Scientist: A loop tryptophan with an arginine beside it marks this site on phosphoglycerate mutase from Eubacteriales.

The target is: MKLYILRHGETDWNKKRLLQGKSDVPLNKTGRALAKASAVGMKEIPFDLVISSPLERARETAHLVLGEREIPFILDERIEEIGFGEMEGKPWRKTEDFQGDENIYQFFNHPDLYQPPKGAESLTDLAKRCADFMQDICHRPELEEKTILIATHGAATRGLLNSLRDWKIEDFWGGRVAPNCGVAIVESHHGQAKLIAENITYY

The starting 77-residue minibinder is: PSFRELAKALDKDDEEVMKEIIEEDENGEFNAIDHQEMKQILIELVMENEDWDFEELRRISNMTEEELIEIVRELLE

Predicted structure:
């Protein structure tokens, strides 16, 4: 089994530095252009199946990467972005100085100190649903010989990759956030999955 | 076009973010999203130019953090 884990293209909320979470924000012009360019770079990858977050930005990115290819397309809520609850649509970064919500700053820099806002998911809850997804997919005998495109989000990508290693909450990000249209490659043989590469762009 | 030429199109909010990233780097403070932020700003600047191509975007996407920071310093000059 070969998994291509794709973070969605850019949205206007990425550009404006707004927290998106489960809000159904569409791709912007840049995001669509780079997703189309990624289709060219990925045209020789023999995708058998797409599993996508139900959020529009992930679905549209996957469709643009496939181009005209007719590939079975499945939605799975376990690979949605981490929810930010009441902070969705609010800035995570100020342009003047760092006077924003200190708790949101900790999400990227000190995930061990992060306290989820009201209605948000914890990093632990995200990690649990991502690990459940990976364990389920990697143990399906009908998928053992398949090449699968997984369309998802920044924190969800990290949750999926962290399921393949021993990790501590303080190292949730493994050093950096995946780029928009960024790809991680995972190989799985009889439920034994390993990371091959990450933070690749095909545009 | 050079990044210095593209700096004329630099958004004020993007300029403030780049200044914060440079200050964080000088203070030895890591931010997991700063690498993506710098790439996002540079890609948007390049794509606003009618003469851009994918070779330039691919070069930006493959830059190291050190290379990105050097360009960001140039844009702020």
């Amino acid at each position: 089994m070969k998994l291509y884990i794709l973070r969605h293209g850019e949205t206007d909320w990425n550009k404006k530095r707004l927290l998106q979470g489960k809000s159904d924000v569409p791709l912007n012009k840049t995001g669509r252009a780079l997703a189309k360019a990624s289709a060219v770079g990925m045209k020789e990858i023999p995708f058998d199946l797409v599993i996508s977050s139900p959020l529009e930005r992930a679905r549209e990115t996957a469709h643009l990467v496939l181009g005209e290819r007719e590939i079975p397309f499945i939605l799975d809520e376990r690979i949605e972005e981490i929810g930010f609850g009441e902070m969705e649509g609010k800035p995570w970064r100020k342009t003047e100085d760092f006077q924003g919500d200190e708790n949101i700053y900790q999400f990227f820099n000190h995930p061990d100190l992060y306290q989820p806002p009201k209605g948000a998911e914890s990093l632990t809850d995200l990690a649990k649903r991502c690990a459940d997804f990976m364990q389920d997919i990697c143990h399906r005998p009908e998928l053992e010989e398949k090449t699968i495109l997984i369309a998802t989000h920044g924190a969800a990508t990290r949750g999926l990759l962290n399921s393949l290693r021993d990790w501590k909450i303080e190292d949730f990000w493994g050093g950096r956030v995946a780029p928009n249209c960024g790809v991680a490659i995972v190989e799985s043989h009889h439920g034994q999955a390993k990371l091959i590469a990450e933070n690749i762009t095909y545009y | 076009p050079s990044f210095r030429e593209l700096a004329k199109a630099l958004d004020k909010d993007d300029e403030e973010v780049m200044k914060e990233i440079i200050e964080e780097d000088e203070n030895g403070e890591f931010n997991a999203i700063d690498h993506q932020e710098m790439k996002q700003i540079l890609i948007e600047l390049v794509m606003e130019n009618e003469d851009w191509d994918f070779e330039e975007l691919r070069r930006i996407s493959n830059m190291t953090e050190e290379e990105l920071i050097e360009i960001v310093r140039e844009l702020l000059e």

How do they meet?

Colleague: The binder's third helix lies against that pair, W92 and R93, and the target's 173–180 loop. Its second helix faces target R17 and R93, and its fourth reaches Y203. All structures and binding effects here are computed, and no binder has been made or tested.

Scientist: Round one is K39→Q, in the binder's third helix, where the lysine has no steady contact. Would the variant lose grip?

Colleague: No, its predicted grip tightens, and it becomes the parent. Q39 only grazes target R176 and P179, and binder Q36 loses a hydrogen bond to N180. Contacts explain little, though removing a positive charge near R176 may help.

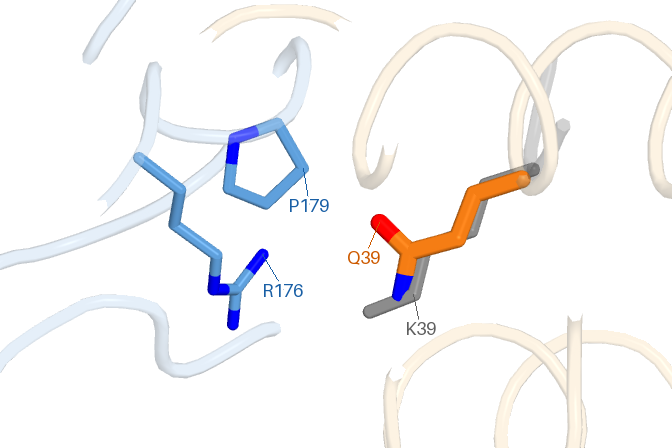
K39→Q near target R176 and P179, with the old side chain gray, the new one orange and target residues blue. In every panel, a dashed line is a polar contact in that particular model; a bond that most other predictions lack is treated as absent in the text.

Scientist: Next come A32→G, Q36→L and L57→Q. A32 rests on target W173 and forms a backbone hydrogen bond with V177, Q36 brushes R7 and residues 177–180, and L57 leans on Y203. Stronger, weaker or unchanged?

Colleague: Much weaker in prediction, so the parent stays. No reliable pose emerges, and the three mutations can't be judged separately.

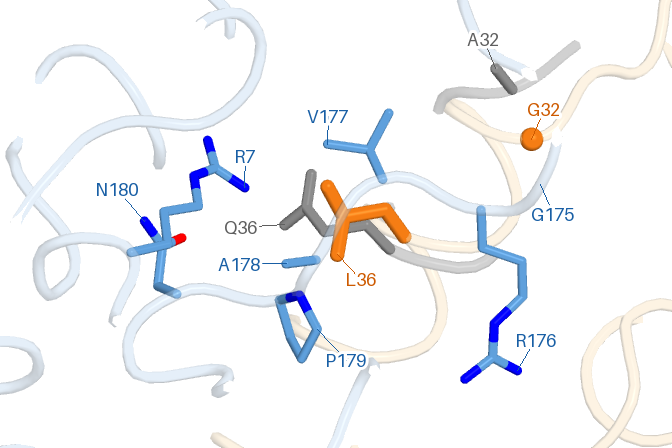
Q36→L and A32→G beside target R7 and residues 175–180.

Scientist: Do Q40→M and E44→N reduce binding? Q40 lies against target E10. E44 sits near that same acid, touches K15 and hydrogen-bonds to T30.

Colleague: No, predicted binding increases, and both enter the parent. M40 spreads over E10, N14 and K15, while N44 hydrogen-bonds to E10 and T30. Binder A32, H35 and Q36 also gain hydrogen bonds. Replacing charge repulsion with a neutral donor plausibly helps, but methionine's share is unknown.

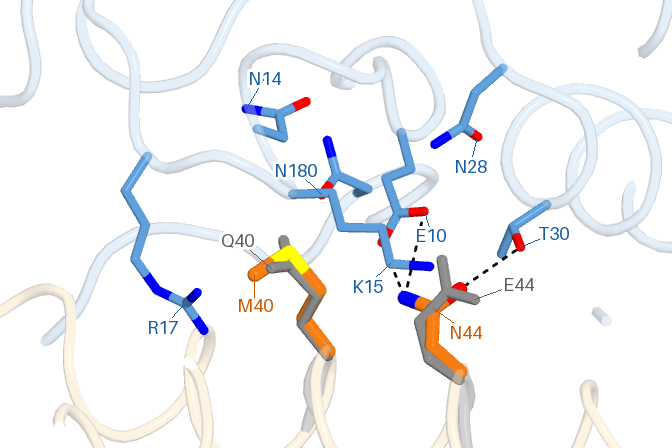
Q40→M and E44→N with target E10, N14, K15 and T30.

Scientist: I33 nestles against target W92, F108 and V177. Would I33→Q loosen the grip?

Colleague: No, the modelled grip stays about the same, and the parent keeps isoleucine. Glutamine touches the same three residues, suggesting that this spot tolerates a polar side chain.

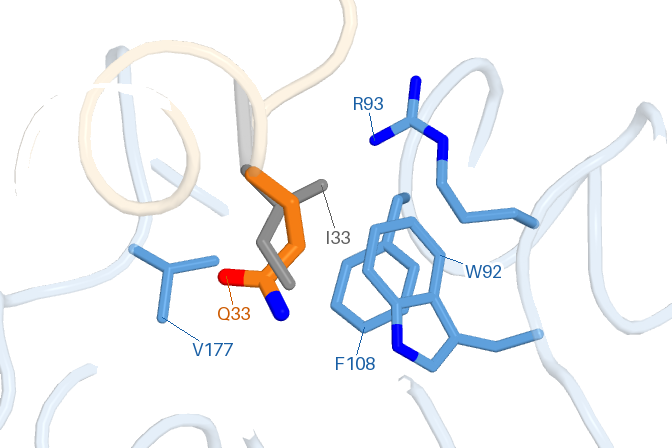
I33→Q among target W92, R93, F108 and V177.

Scientist: Where would you place A32→G alone: stronger, weaker or unchanged? The parent's alanine touches target W173 and makes backbone hydrogen bonds with F108 and V177.

Colleague: Weaker, by prediction, so alanine stays. Glycine merely skims G175, R176 and V177, and binder E24 and N31 lose their bonds to Y105. Losing the methyl group probably costs packing and makes the start of the helix floppier.

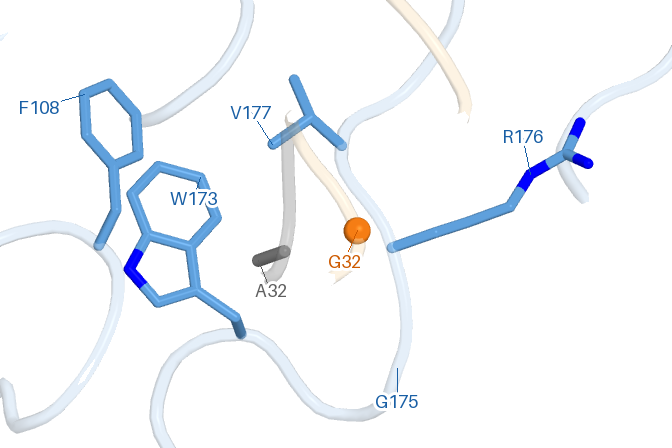
A32→G with target F108, W173 and residues 175–177.

Scientist: Take N31→Q, A32→P and Q36→N. Loop residue N31 bonds to target Y105 and touches F108, A32 has those same contacts with W173, F108 and V177, and Q36 bonds to N180. Does binding fall?

Colleague: Yes, predicted binding falls sharply, and the parent is kept. There is no dependable pose to interpret. Three hydrogen-bonding positions change together, so none can be singled out.

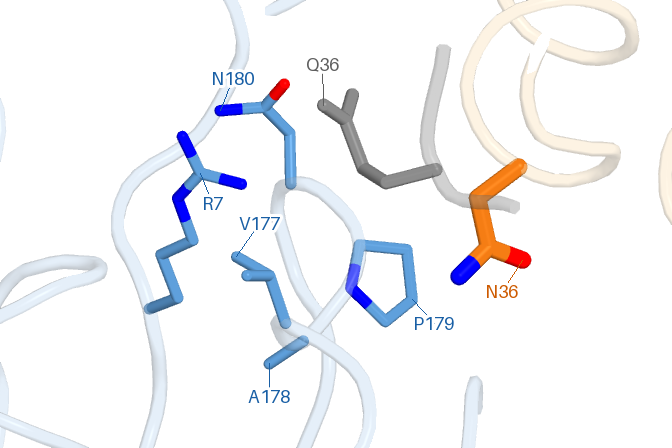
Q36→N beside target R7 and residues 177–180.

Scientist: Would D14→E, E37→Y and N44→D cost grip? D14 and E37 both form salt bridges with target R17, E37 also touches W92, and N44 bonds to E10 and T30.

Colleague: Yes, the computed grip loosens greatly, with no convincing pose, and none is kept. Tyrosine removes a charge that complements R17, and aspartate returns an acid to E10's neighbourhood. Either could contribute, as could the longer side chain at 14.

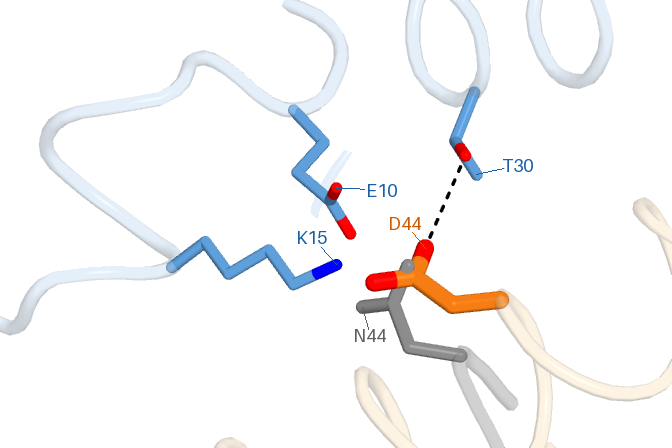
N44→D near target E10, K15 and T30.

Scientist: Now sort I33→N, Q36→W and L57→A. I33 contacts target W92, F108 and V177, Q36 bonds to N180, and L57 rests on Y203.

Colleague: A stronger binder in prediction, and the new parent. W36 fits against R7, N14, W92, V177 and P179 while still bonding to N180. N33 keeps only F108, and A57 just brushes L34 and Y203. Binder E29 and N31 gain hydrogen bonds to N109, while bonds to Y105 and F108 disappear. Tryptophan's broad ring and hydrogen-bond donor seem well suited here, but its effect isn't isolated.

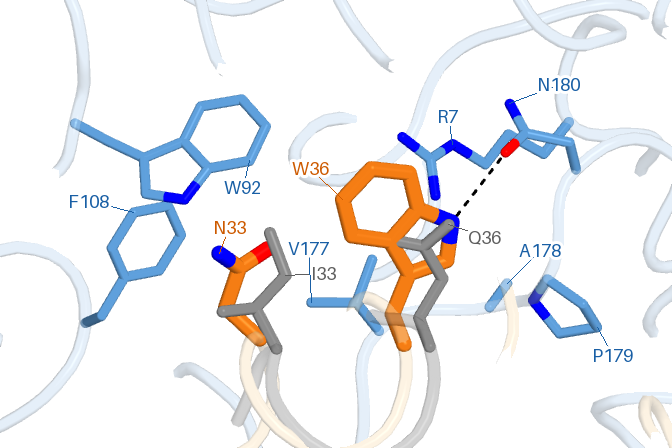
Q36→W and I33→N with target R7, W92, F108 and residues 177–180.

Scientist: Do A32→P and S61→N weaken binding? A32 now lies against target W173 and R176, still bonded to V177. S61, in the fourth helix, bonds to T201.

Colleague: Yes, predicted binding drops steeply, so the parent stands. N61 keeps the T201 bond and reaches Y203, but P32 retains only R176, and the preceding binder loop lets go of F108 and N109. That casts suspicion on proline without proving it responsible.

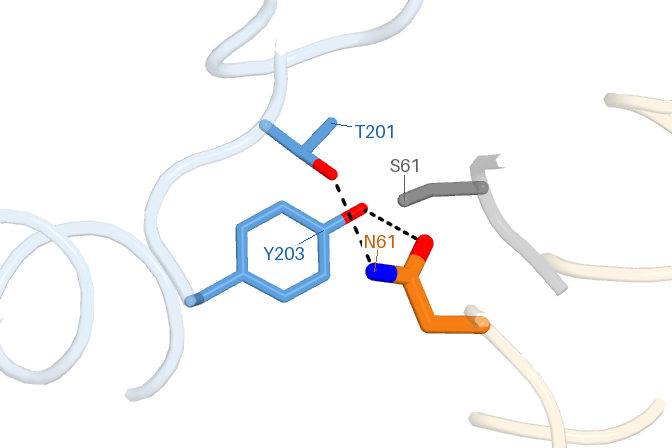
S61→N beside target T201 and Y203.

Scientist: Would N31→A with D53→Q lose grip? N31 touches target F108 and bonds to N109, while D53, in another loop, has no lasting contact.

Colleague: Yes, the modelled grip is far looser, and both are dropped. The pose shifts, A31 loses steady contact and Q53 grazes target K29. Some new contacts form, but binder E24 loses R93 and A32 loses W173. The asparagine may hold this loop in place, although D53→Q could matter too.

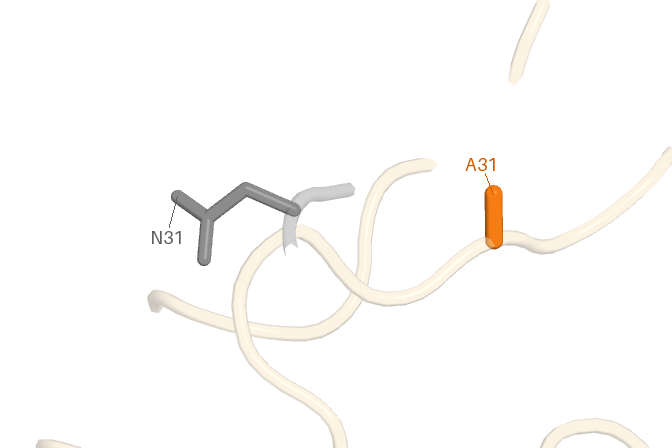
N31→A, with the old binder laid onto the new pose and no target residue close enough to draw.

Scientist: Which bin takes V17→I with A32→P? V17, in the second helix, lies against target R17 and R93, and A32 meets W173, R176 and V177.

Colleague: Much weaker predicted binding, so neither is retained. I17 keeps valine's partners, and P32 keeps alanine's and adds F108. However, binder E29 loses N109, N31 loses F108 and W36 loses R7, so the cost may lie in how the neighbours sit.

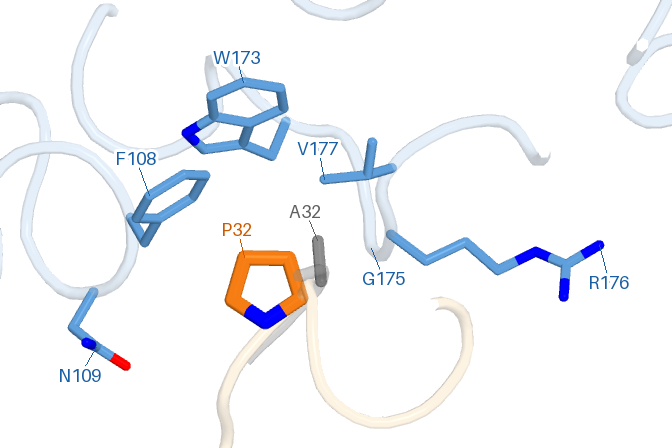
A32→P with target F108, N109, W173 and residues 175–177.

Scientist: Does A32→P alone reduce binding, starting from those same alanine contacts?

Colleague: Yes, the predicted reduction is large, and alanine remains. P32 touches target G175 and R176 but loses W173 and the V177 bond, and the preceding loop again loses contacts. Proline alone is enough to do the damage. Since the V177 bond survives in the previous variant, I suspect the rigid ring imposes an awkward local geometry beyond any single lost bond.

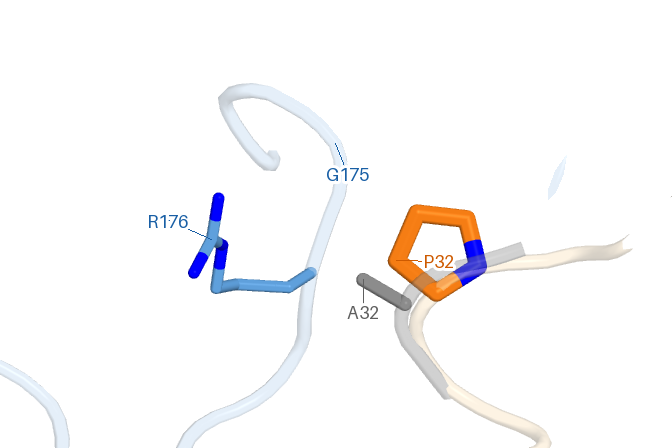
A32→P near target G175 and R176, with the old binder laid onto the new pose.

Scientist: Would V17→I, A32→P and M47→E together loosen the grip? V17 and A32 start as before, and M47 rests on target L34.

Colleague: Yes, greatly, according to the prediction, and the parent is unchanged. I17 and P32 keep the old partners, while E47 trades L34 for a hydrogen bond to T30. Binder W36 loses R7, and W52 slides from target K29 and A33 to L34. Proline could account for the drop, leaving glutamate's effect unclear.

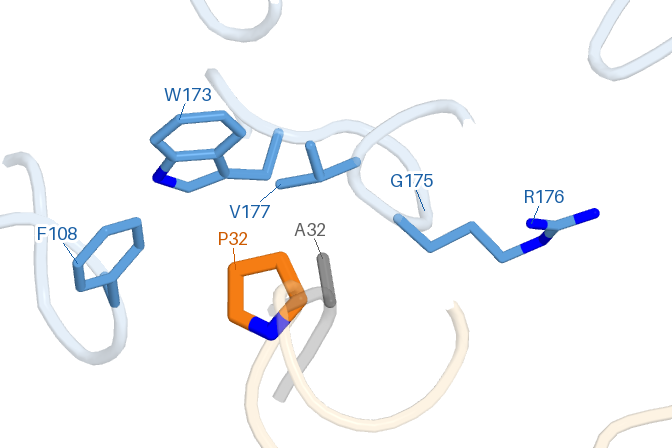
A32→P against target F108, W173 and residues 175–177.

Scientist: Stronger, weaker or unchanged for I41→E and S61→I? I41 grazes target R17, and S61 bonds to T201.

Colleague: Weaker in the prediction, so both are discarded. E41 forms salt bridges with K15 and R17, while I61 touches P179 and T201 without the hydrogen bond. Perhaps the bridges don't repay the lost hydroxyl, or a charge at 41 unsettles the binder's own packing.

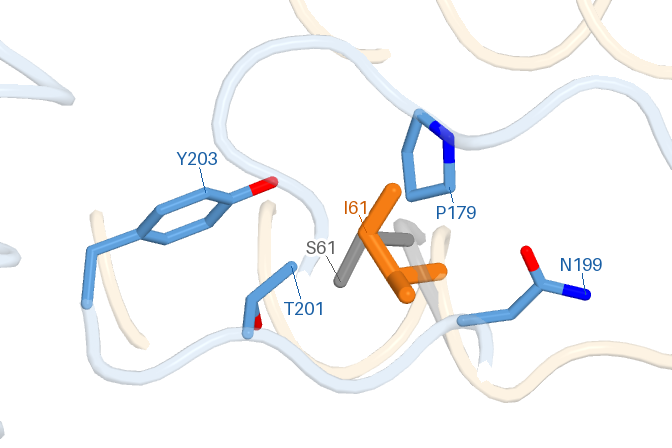
S61→I with target P179, N199, T201 and Y203.

Scientist: Do A32→P, F54→V and S61→N reduce binding? A32 meets the target's 173–180 loop, F54 covers target A33, L34 and A37, and S61 bonds to T201.

Colleague: Yes, predicted binding is far lower, and the parent stays. P32 and N61 keep their hydrogen bonds, but the binder loop loses F108 and N109. V54 leaves the hydrophobic helix patch for Y203. That may add to the cost, though proline clouds the comparison.

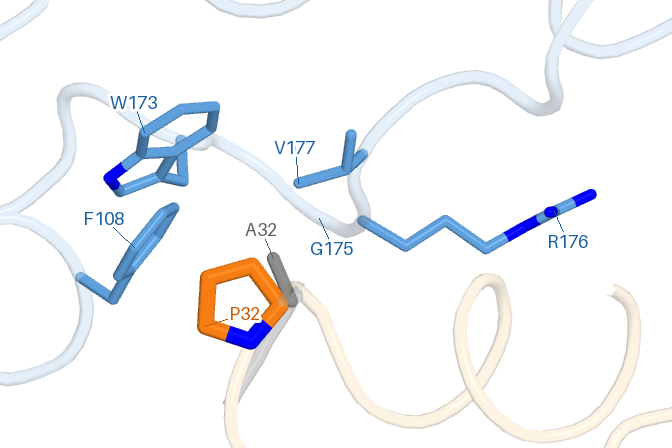
A32→P beside target F108, W173 and residues 175–177.

Scientist: Which design is best overall?

Colleague: The round-eight parent, carrying I33→N, Q36→W, K39→Q, Q40→M, E44→N and L57→A. It has a confidently modelled interface and is predicted to bind far better than the start.

Its sequence is: PSFRELAKALDKDDEEVMKEIIEEDENGEFNANDHWEMQMILINLVMENEDWDFEEARRISNMTEEELIEIVRELLE

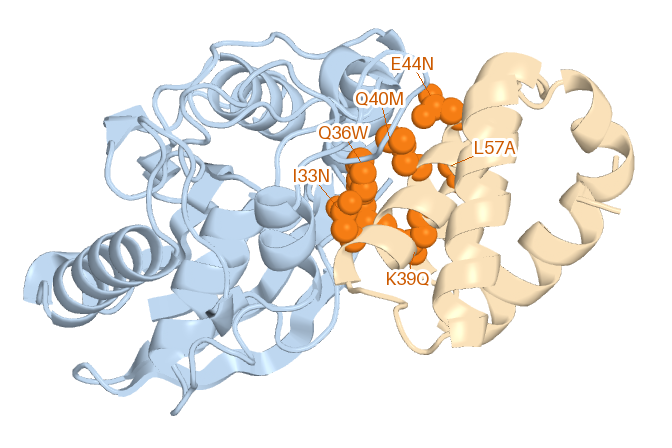
The final complex, with the target pale blue, the binder pale orange and side chains that differ from the start as orange spheres.

Scientist: So what does this target want from a binder?

Colleague: The predictions favor alanine at binder position 32, close against the target's W173–V177 stretch, with asparagine at 31 bonding to N109. They favor tryptophan at 36 between W92 and P179, methionine at 40 and a neutral donor at 44 facing E10, although those gains come in combinations. Glutamine does better than lysine at 39, and 33 tolerates polar residues.

Around that core, the best model has acids at 14, 20, 24, 34 and 37 meeting target R17 and R93, phenylalanine at 54 covering the patch around L34, and serine at 61 bonding to T201. The predictions argue against glycine and especially proline at 32, and more tentatively against an acid at 44 or stripping the polar groups from 31 and 61.